# A minibinder for a Clostridium O-acetyl-ADP-ribose deacetylase

The starting design is a 69-residue minibinder that rests two helices on a largely helical face of O-acetyl-ADP-ribose deacetylase from Clostridium. Every verdict on binding comes from a predicted interface score, and the structures too are computed, not measured.

The target, possibly one domain of the enzyme: MTKFEILLDDITKIKFDAIINAANTSLLGGGGVDGAIHKACGNKLLEECRTLNGCLTGKAKLTKSYNLVERGVYWVIHTVGPIYRNSGSEEKYLRNAYRSVLDIAVNYSDYYTKQINEYINKNLYLFNTNKFNENKQKEFFIKDCKNYIEEHPIKTIAFPSISTGAYSYPVREACNIALDEILTFIEKSPDIFNEIAIVCIDEKIYTTFKALYEEKL

The starting binder: DDLTDEEIADRLRKMRFFFILLLDNDNDDDDDEEKRRFFIKFLKHLLSMAKLEKVKRRVRRMIKKVESR

Folding the sequences together gives this model.
Amino acid sequence: MTKFEILLDDITKIKFDAIINAANTSLLGGGGVDGAIHKACGNKLLEECRTLNGCLTGKAKLTKSYNLVERGVYWVIHTVGPIYRNSGSEEKYLRNAYRSVLDIAVNYSDYYTKQINEYINKNLYLFNTNKFNENKQKEFFIKDCKNYIEEHPIKTIAFPSISTGAYSYPVREACNIALDEILTFIEKSPDIFNEIAIVCIDEKIYTTFKALYEEKL
Amino acid sequence: DDLTDEEIADRLRKMRFFFILLLDNDNDDDDDEEKRRFFIKFLKHLLSMAKLEKVKRRVRRMIKKVESR
Repeated sequence: MTKFEILLDDITKIKFDAIINAANTSLLGGGGVDGAIHKACGNKLLEECRTLNGCLTGKAKLTKSYNLVERGVYWVIHTVGPIYRNSGSEEKYLRNAYRSVLDIAVNYSDYYTKQINEYINKNLYLFNTNKFNENKQKEFFIKDCKNYIEEHPIKTIAFPSISTGAYSYPVREACNIALDEILTFIEKSPDIFNEIAIVCIDEKIYTTFKALYEEKL
Repeated sequence: DDLTDEEIADRLRKMRFFFILLLDNDNDDDDDEEKRRFFIKFLKHLLSMAKLEKVKRRVRRMIKKVESR
């Protein structure tokens, strides 16, 4: 049965198999939790993100965690929540961000395998010249990818509060959406993850999550 | 049949993630040695085509990174 927690902590300093990044559509870093995660993972995260060609609002993409391996974090799932403009569509996008993350976390093995194969196939030509044409490099990278996946299953995941920073989603509404999506997932699939947490750096967001969660019990 | 210095520099930039994948692996098995030999062979091939000293230095630095892993 999946354990669910709401924590007041720094998502870059706790141990979960995967952490979620509240990213922008470029995937190339920013402020807030996005900046903190990029700093904690180091420059190699940015280089992997460059290969992804951005991410649409409501969608998600997967990378390694690089320097955070030292803390037992092996994956980062980058999602893009909506900028709140009171347009009527933001709830759909925020729900889709949580759903996209959960879908990737369930299917991480196939997802990352496909993502890495696509990158390799697109870029193998970089090793070819008129006088150099060897194909062994593909096998190296595929094997490394498979080994990383096998060594680092995703059984625990940590979410930040998506869109409640610079994107200005009203906090109570965003917290309700997050709880609805995560708790509905746990109810439907209670044996996939050992733990799902919402990790808040901001005390007001934390207390909002706690209050709303008590209402749902 | 040769790459220009611009093309060599462009490939080195585009290959950054490949080098990350190579260098982010701590295992010392036979596959790891074969990977390093392949990359060094390829980088030496790029070095043989480079004409500008600054491009040669960049390729040599990359060779040293792969050798020193």

The binder's first helix sets Phe17 and Phe18 against the target's Tyr119, while the second brings Phe38 and Phe39 to the target's Phe127. Each variant is made from the best design so far, the incumbent, and compared with it. Residues named here with numbers up to 42 are the binder's; those from 44 onward are the target's.

## Ile20 to Val

What does valine in place of Ile20 do? The variant scores above the starting design and becomes the incumbent. Valine, one carbon smaller, touches the same target residues, Lys44, Glu47 and Tyr66, so the contacts do not explain the gain.

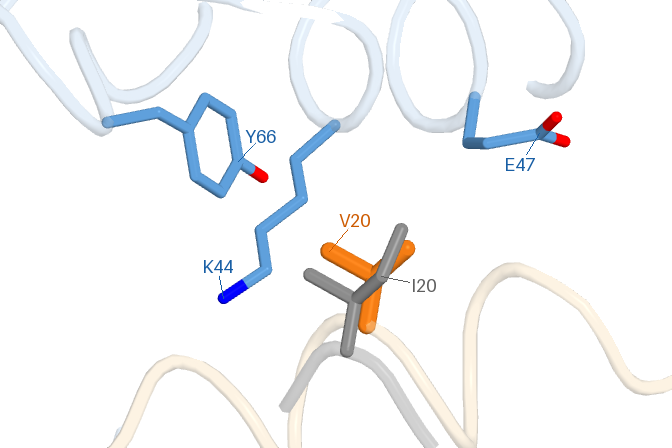
Valine in place of Ile20 beside Lys44, Glu47 and Tyr66, with the old side chain gray, the new one orange and target residues blue. Each close-up shows one of several predicted models, with close polar atoms joined by dashes; a bond that most other predictions lack is treated as absent in the text.

## Asp32 to Ala, Lys35 to Leu, Phe39 to Tyr

How do alanine in place of Asp32, leucine in place of Lys35 and tyrosine in place of Phe39 fare? Together they score above the incumbent, and all are kept. Ala32 makes a new contact with the target's Phe140. Leu35 gives up lysine's salt bridge to Asp144 but adds Gln137 and Phe141 to its Phe140 contact, while Tyr39 hydrogen-bonds to Gln137. Nonpolar cover for the two target rings may help, though no substitution can be credited alone.

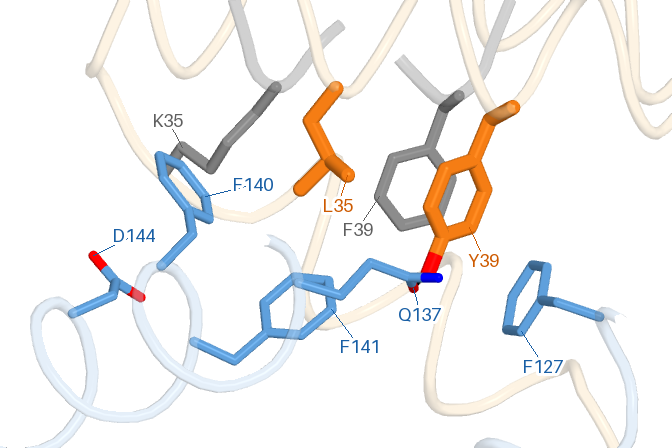
Leucine in place of Lys35 and tyrosine in place of Phe39, with Phe127, Gln137, Phe140, Phe141 and Asp144.

## Leu21 to Glu, Tyr39 to Met

What comes of glutamate in place of Leu21 and methionine in place of Tyr39? This pair scores far below the incumbent. Where leucine simply lay against the target's Phe141, Glu21 adds a salt bridge to Lys64 and a hydrogen bond to Tyr66, but sits near Glu48 and Asp144, which probably repel it. Met39 keeps Phe127 and loses Gln137.

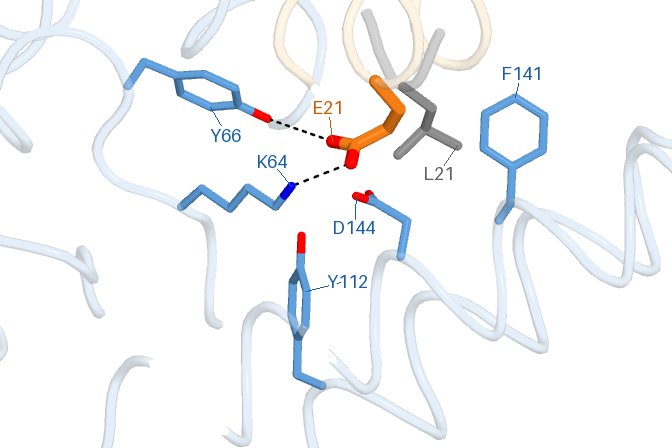
Glutamate in place of Leu21, with Lys64, Tyr66, Phe141 and Asp144.

## Val20 to Ser, Leu35 to Gln

What about serine in place of Val20 and glutamine in place of Leu35? The result falls far below the incumbent. Serine only grazes the target's Lys44 and leaves Glu47 and Tyr66, while glutamine retains just Phe140 of leucine's partners. Both polar substitutions appear to cost packing.

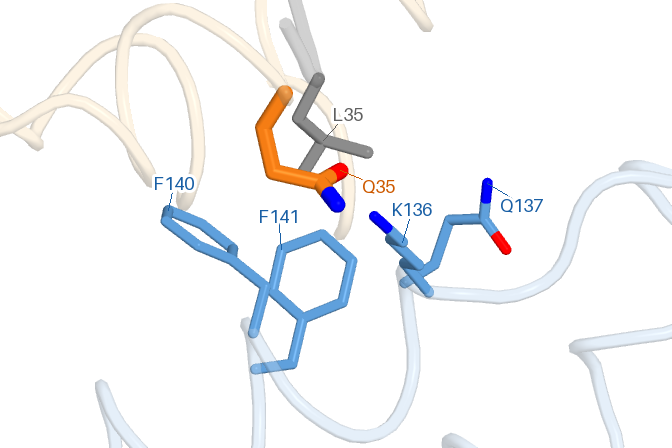
Glutamine in place of Leu35, with Gln137, Phe140 and Phe141.

## Leu23 to Ser, Asp24 to Pro

How does the design respond to serine in place of Leu23 and proline in place of Asp24? It scores below the incumbent. Leu23 had little contact to lose, but Asp24 lay against the target's Tyr66 and formed salt bridges with Lys44 and Lys64. Proline keeps none of this and may also disturb the end of the helix.

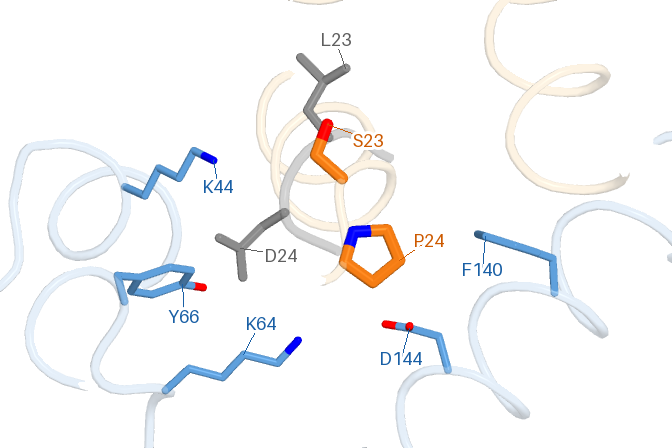
Proline in place of Asp24 and serine in place of Leu23, with Lys44, Lys64 and Tyr66.

## Arg16 to Asn, Phe18 to Tyr, Phe38 to Leu

Where do asparagine in place of Arg16, tyrosine in place of Phe18 and leucine in place of Phe38 leave the design? It lands far below the incumbent. Asn16 hydrogen-bonds to the target's Glu47. Tyr18 keeps phenylalanine's neighbors and adds hydrogen bonds to the target backbone, while Leu38 loses Phe127. The new bonds may not repay burying a hydroxyl and removing an aromatic contact.

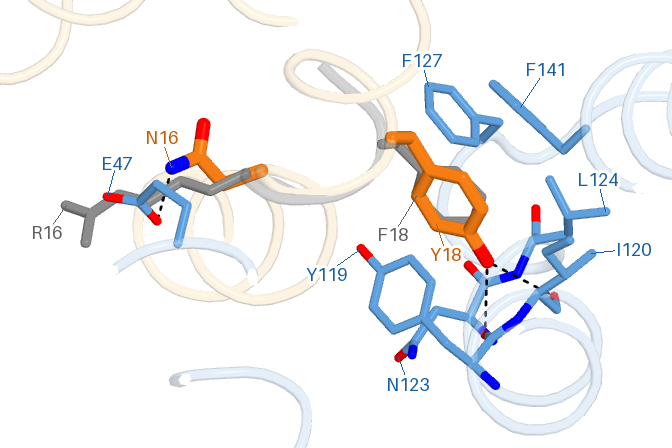
Tyrosine in place of Phe18 and asparagine in place of Arg16, with Glu47, Tyr119, Ile120, Asn123 and Leu124.

## Met15 to Phe, Phe18 to Asp

What happens with phenylalanine in place of Met15 and aspartate in place of Phe18? The variant scores far below the incumbent. Phe15 meets the target's Leu126 and Phe127, as methionine did. Asp18 hydrogen-bonds to Tyr119 and Gln137 but abandons Ile120, Asn123, Leu124 and Phe127. A small charged group in this mostly hydrophobic pocket is the likely problem.

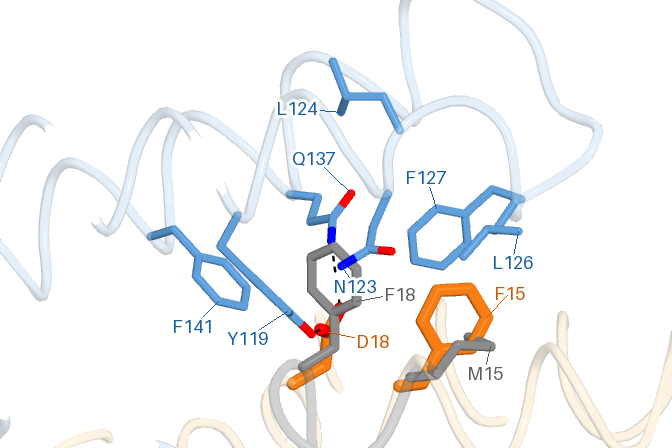
Aspartate in place of Phe18 and phenylalanine in place of Met15, with Tyr119, Leu124, Leu126, Phe127 and Gln137.

## Phe17 to Tyr, Phe18 to Trp, Leu21 to Ile

How do tyrosine in place of Phe17, tryptophan in place of Phe18 and isoleucine in place of Leu21 compare? They score below the incumbent. Tyr17 gains a hydrogen bond to the target's Glu48 but loses Ile116. Trp18 trades Leu124 for Gln137, perhaps because the larger ring seats differently. Ile21 adds Phe140 and Asp144 to its Phe141 contact.

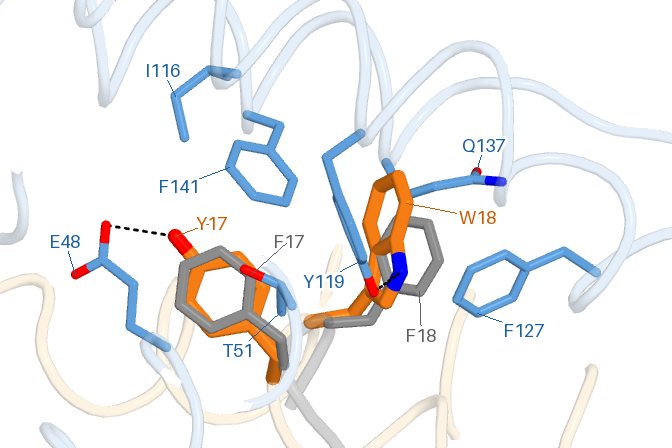
Tryptophan in place of Phe18 and tyrosine in place of Phe17, with Glu48, Ile116, Tyr119, Phe127 and Gln137.

## Arg16 to Ile, Leu35 to Glu

What follows from isoleucine in place of Arg16 and glutamate in place of Leu35? The score drops below the incumbent's. Ile16 still touches the target's Glu47 and removes a positive charge near Arg50. Glu35, however, loses Gln137 and Phe141 and brings a negative charge near Asp144, which plausibly outweighs that relief.

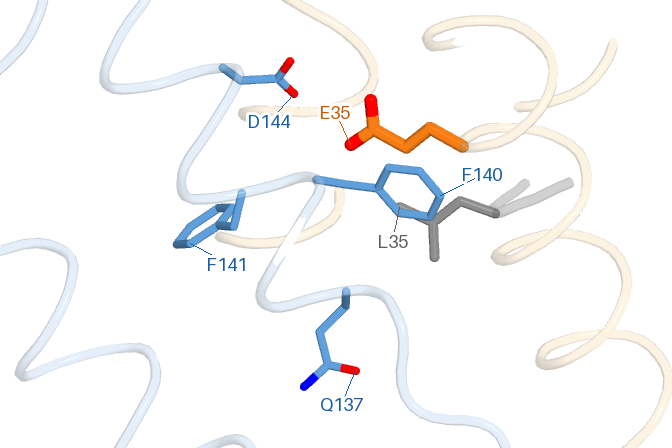
Glutamate in place of Leu35, with Gln137, Phe140, Phe141 and Asp144.

## Lys14 to Trp, Glu34 to Asp, Phe38 to Arg

What is the effect of tryptophan in place of Lys14, aspartate in place of Glu34 and arginine in place of Phe38? The combination scores below the incumbent. Trp14 preserves lysine's contacts, but the shorter Asp34 loses the salt bridge to the target's Lys136. Arg38 leaves Phe127, Thr129 and Gln137 for Phe132 and Lys136. Either loss could matter.

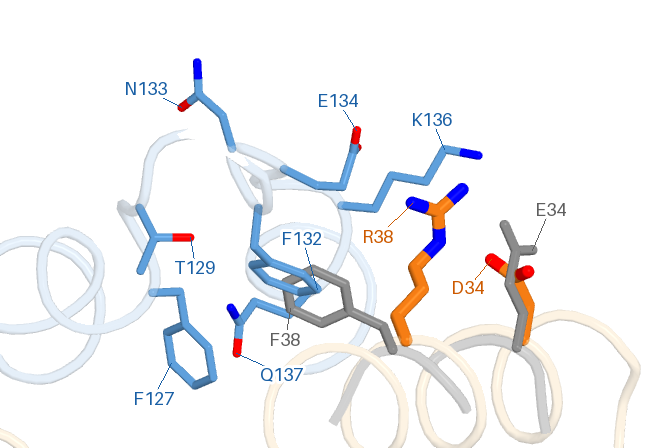
Arginine in place of Phe38 and aspartate in place of Glu34, with Phe127, Thr129, Phe132 and Lys136.

## Arg16 to Ile, Leu22 to Tyr, Phe42 to Met

What do isoleucine in place of Arg16, tyrosine in place of Leu22 and methionine in place of Phe42 bring? This variant ends up far below the incumbent. Previously, Arg16 touched the target's Glu47, Leu22 skimmed Phe141 and Phe42 rested on Phe127. The new complex cannot be modelled reliably, so its contacts offer no explanation.

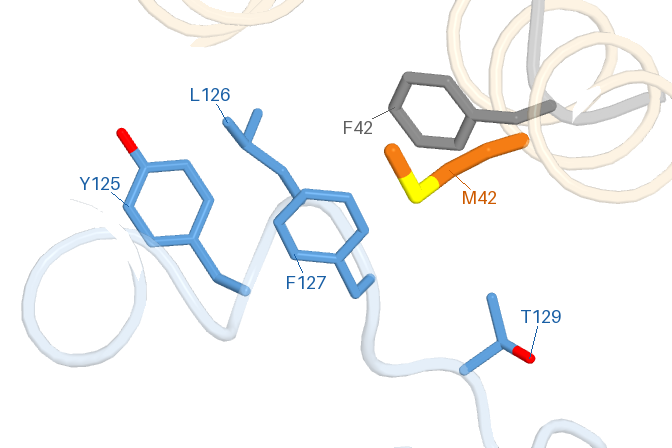
Methionine in place of Phe42, with Tyr125, Leu126, Phe127 and Thr129.

## Phe18 to Tyr, Leu22 to Lys, Asn27 to Gly

And tyrosine in place of Phe18, lysine in place of Leu22 and glycine in place of Asn27? These score far below the incumbent. Positions 22 and 27 lose only faint contacts. This time Tyr18 drops the target's Ile120, Asn123 and Leu124. Its two appearances suggest that a hydroxyl suits the pocket poorly, although neither tests it alone.

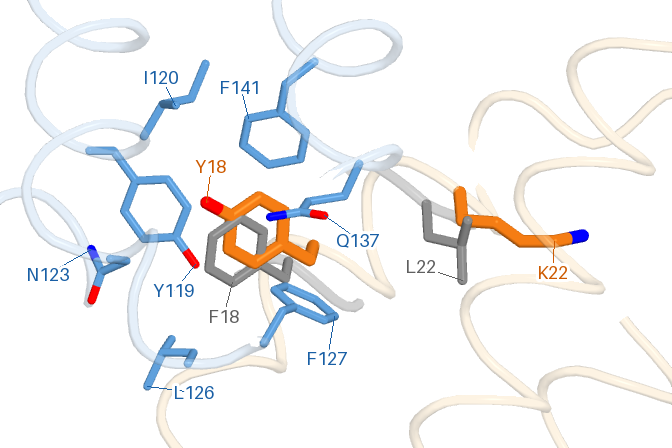
Tyrosine in place of Phe18 and lysine in place of Leu22, with Tyr119, Ile120, Asn123 and Phe127.

## Phe17 to Leu, Asp26 to Pro

How does the design do with leucine in place of Phe17 and proline in place of Asp26? It scores above the incumbent and takes over. Leu17 loses the target's Ile116 but keeps Glu48, Thr51 and Tyr119, and the backbones of Leu17 and Met15 now hydrogen-bond to Tyr119. The smaller side chain may let the helix settle better. Position 26 has no lasting target contact before or after, though proline could stiffen its loop.

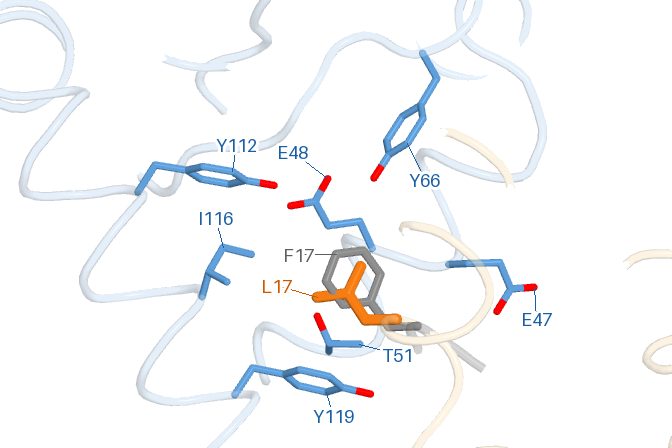
Leucine in place of Phe17, with Glu48, Thr51, Ile116 and Tyr119.

## Leu17 to Ile, Phe38 to Leu

What results from isoleucine in place of Leu17 and leucine in place of Phe38? The pair scores far below the new incumbent. Ile17 keeps the same neighbors, but the backbone hydrogen bonds from positions 15 and 17 to the target's Tyr119 disappear. Leu38 leaves Phe127, Thr129 and Gln137 and merely brushes Phe132 and Lys136. Both helices seem less well seated.

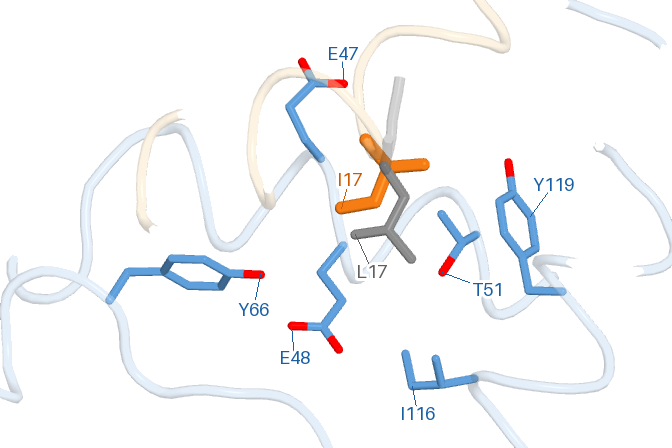
Isoleucine in place of Leu17, with Glu48, Thr51 and Tyr119.

## Tyr39 to Met

What does methionine in place of Tyr39 do alone? It scores about level with the incumbent, which stays. Methionine covers the target's Phe127 and Phe141 as tyrosine does, so the lost hydrogen bond to Gln137 appears dispensable. This points to Glu21 as the main liability in their earlier pairing, albeit on a slightly different background.

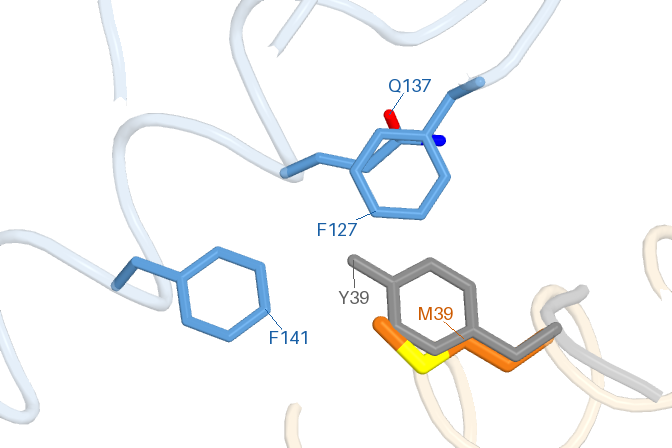
Methionine in place of Tyr39, with Phe127, Gln137 and Phe141.

## Leu17 to Tyr, Leu23 to Tyr, Ala32 to Val

How do tyrosine in place of Leu17, tyrosine in place of Leu23 and valine in place of Ala32 turn out? They come in below the incumbent. Contacts at 23 and 32 are unchanged. Tyr17 hydrogen-bonds to the target's Glu48, but positions 15 and 17 lose their backbone bonds to Tyr119, and Phe18 loses Ile120 and Leu124. The bulkier ring may shift the helix.

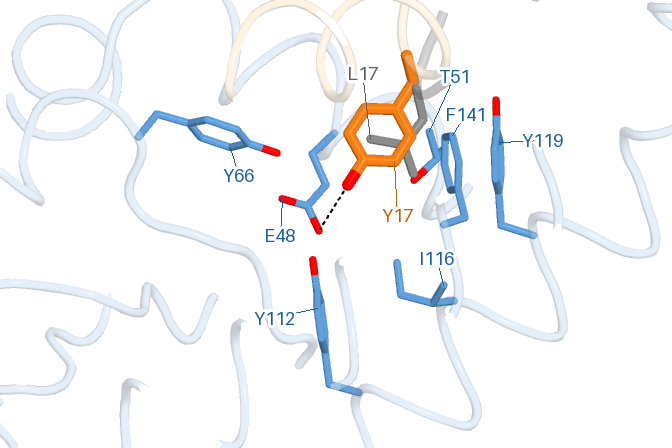
Tyrosine in place of Leu17, with Glu48, Thr51, Tyr119 and Phe141.

## Arg11 to Met, Ala32 to Val, Phe38 to Met

What about methionine in place of Arg11, valine in place of Ala32 and methionine in place of Phe38? The score sits far below the incumbent's. Met11 still touches the target's Leu126 but loses arginine's hydrogen bond to its backbone. Val32 stays on Phe140. Met38 moves to Phe132 and Asn133, so, like the other replacements there, it misses Phe127, a likely contributor.

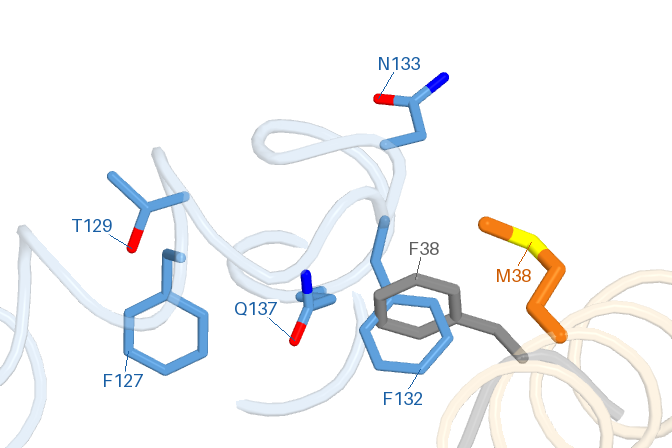
Methionine in place of Phe38, with Phe127, Thr129, Phe132, Asn133 and Gln137.

## What this target wants from a binder

The best design carries Leu17, Val20, Pro26, Ala32, Leu35 and Tyr39. It scores far above the start, and its interface is predicted with confidence.

Its sequence: DDLTDEEIADRLRKMRLFFVLLLDNPNDDDDAEELRRFYIKFLKHLLSMAKLEKVKRRVRRMIKKVESR

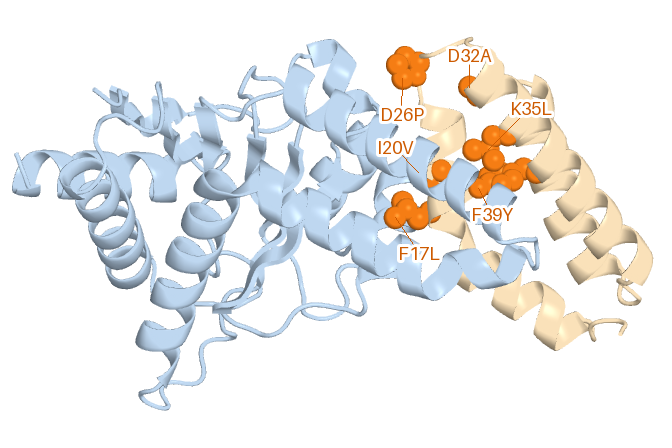
The whole final complex, with the target pale blue, the binder pale orange and side chains that differ from the start as orange spheres.

The predictions favor a hydrophobic center covering the target's Tyr119, Phe127, Phe140 and Phe141. Phenylalanine is preferred at binder positions 18 and 38, where every replacement, always accompanied by other substitutions, scores lower. Leucine suits 17, 21 and 35, valine suits 20, and either tyrosine or methionine serves at 39.

At the rim, the predictions favor keeping Asp24 by the target's Lys44 and Lys64, Glu34 by Lys136, and Arg11 by the Leu126 backbone. They argue against acidic side chains at 18, 21 and 35, polar ones at 20 and 35, and tyrosine at 17 or 18. Extra side-chain hydrogen bonds seem a poor exchange for nonpolar packing.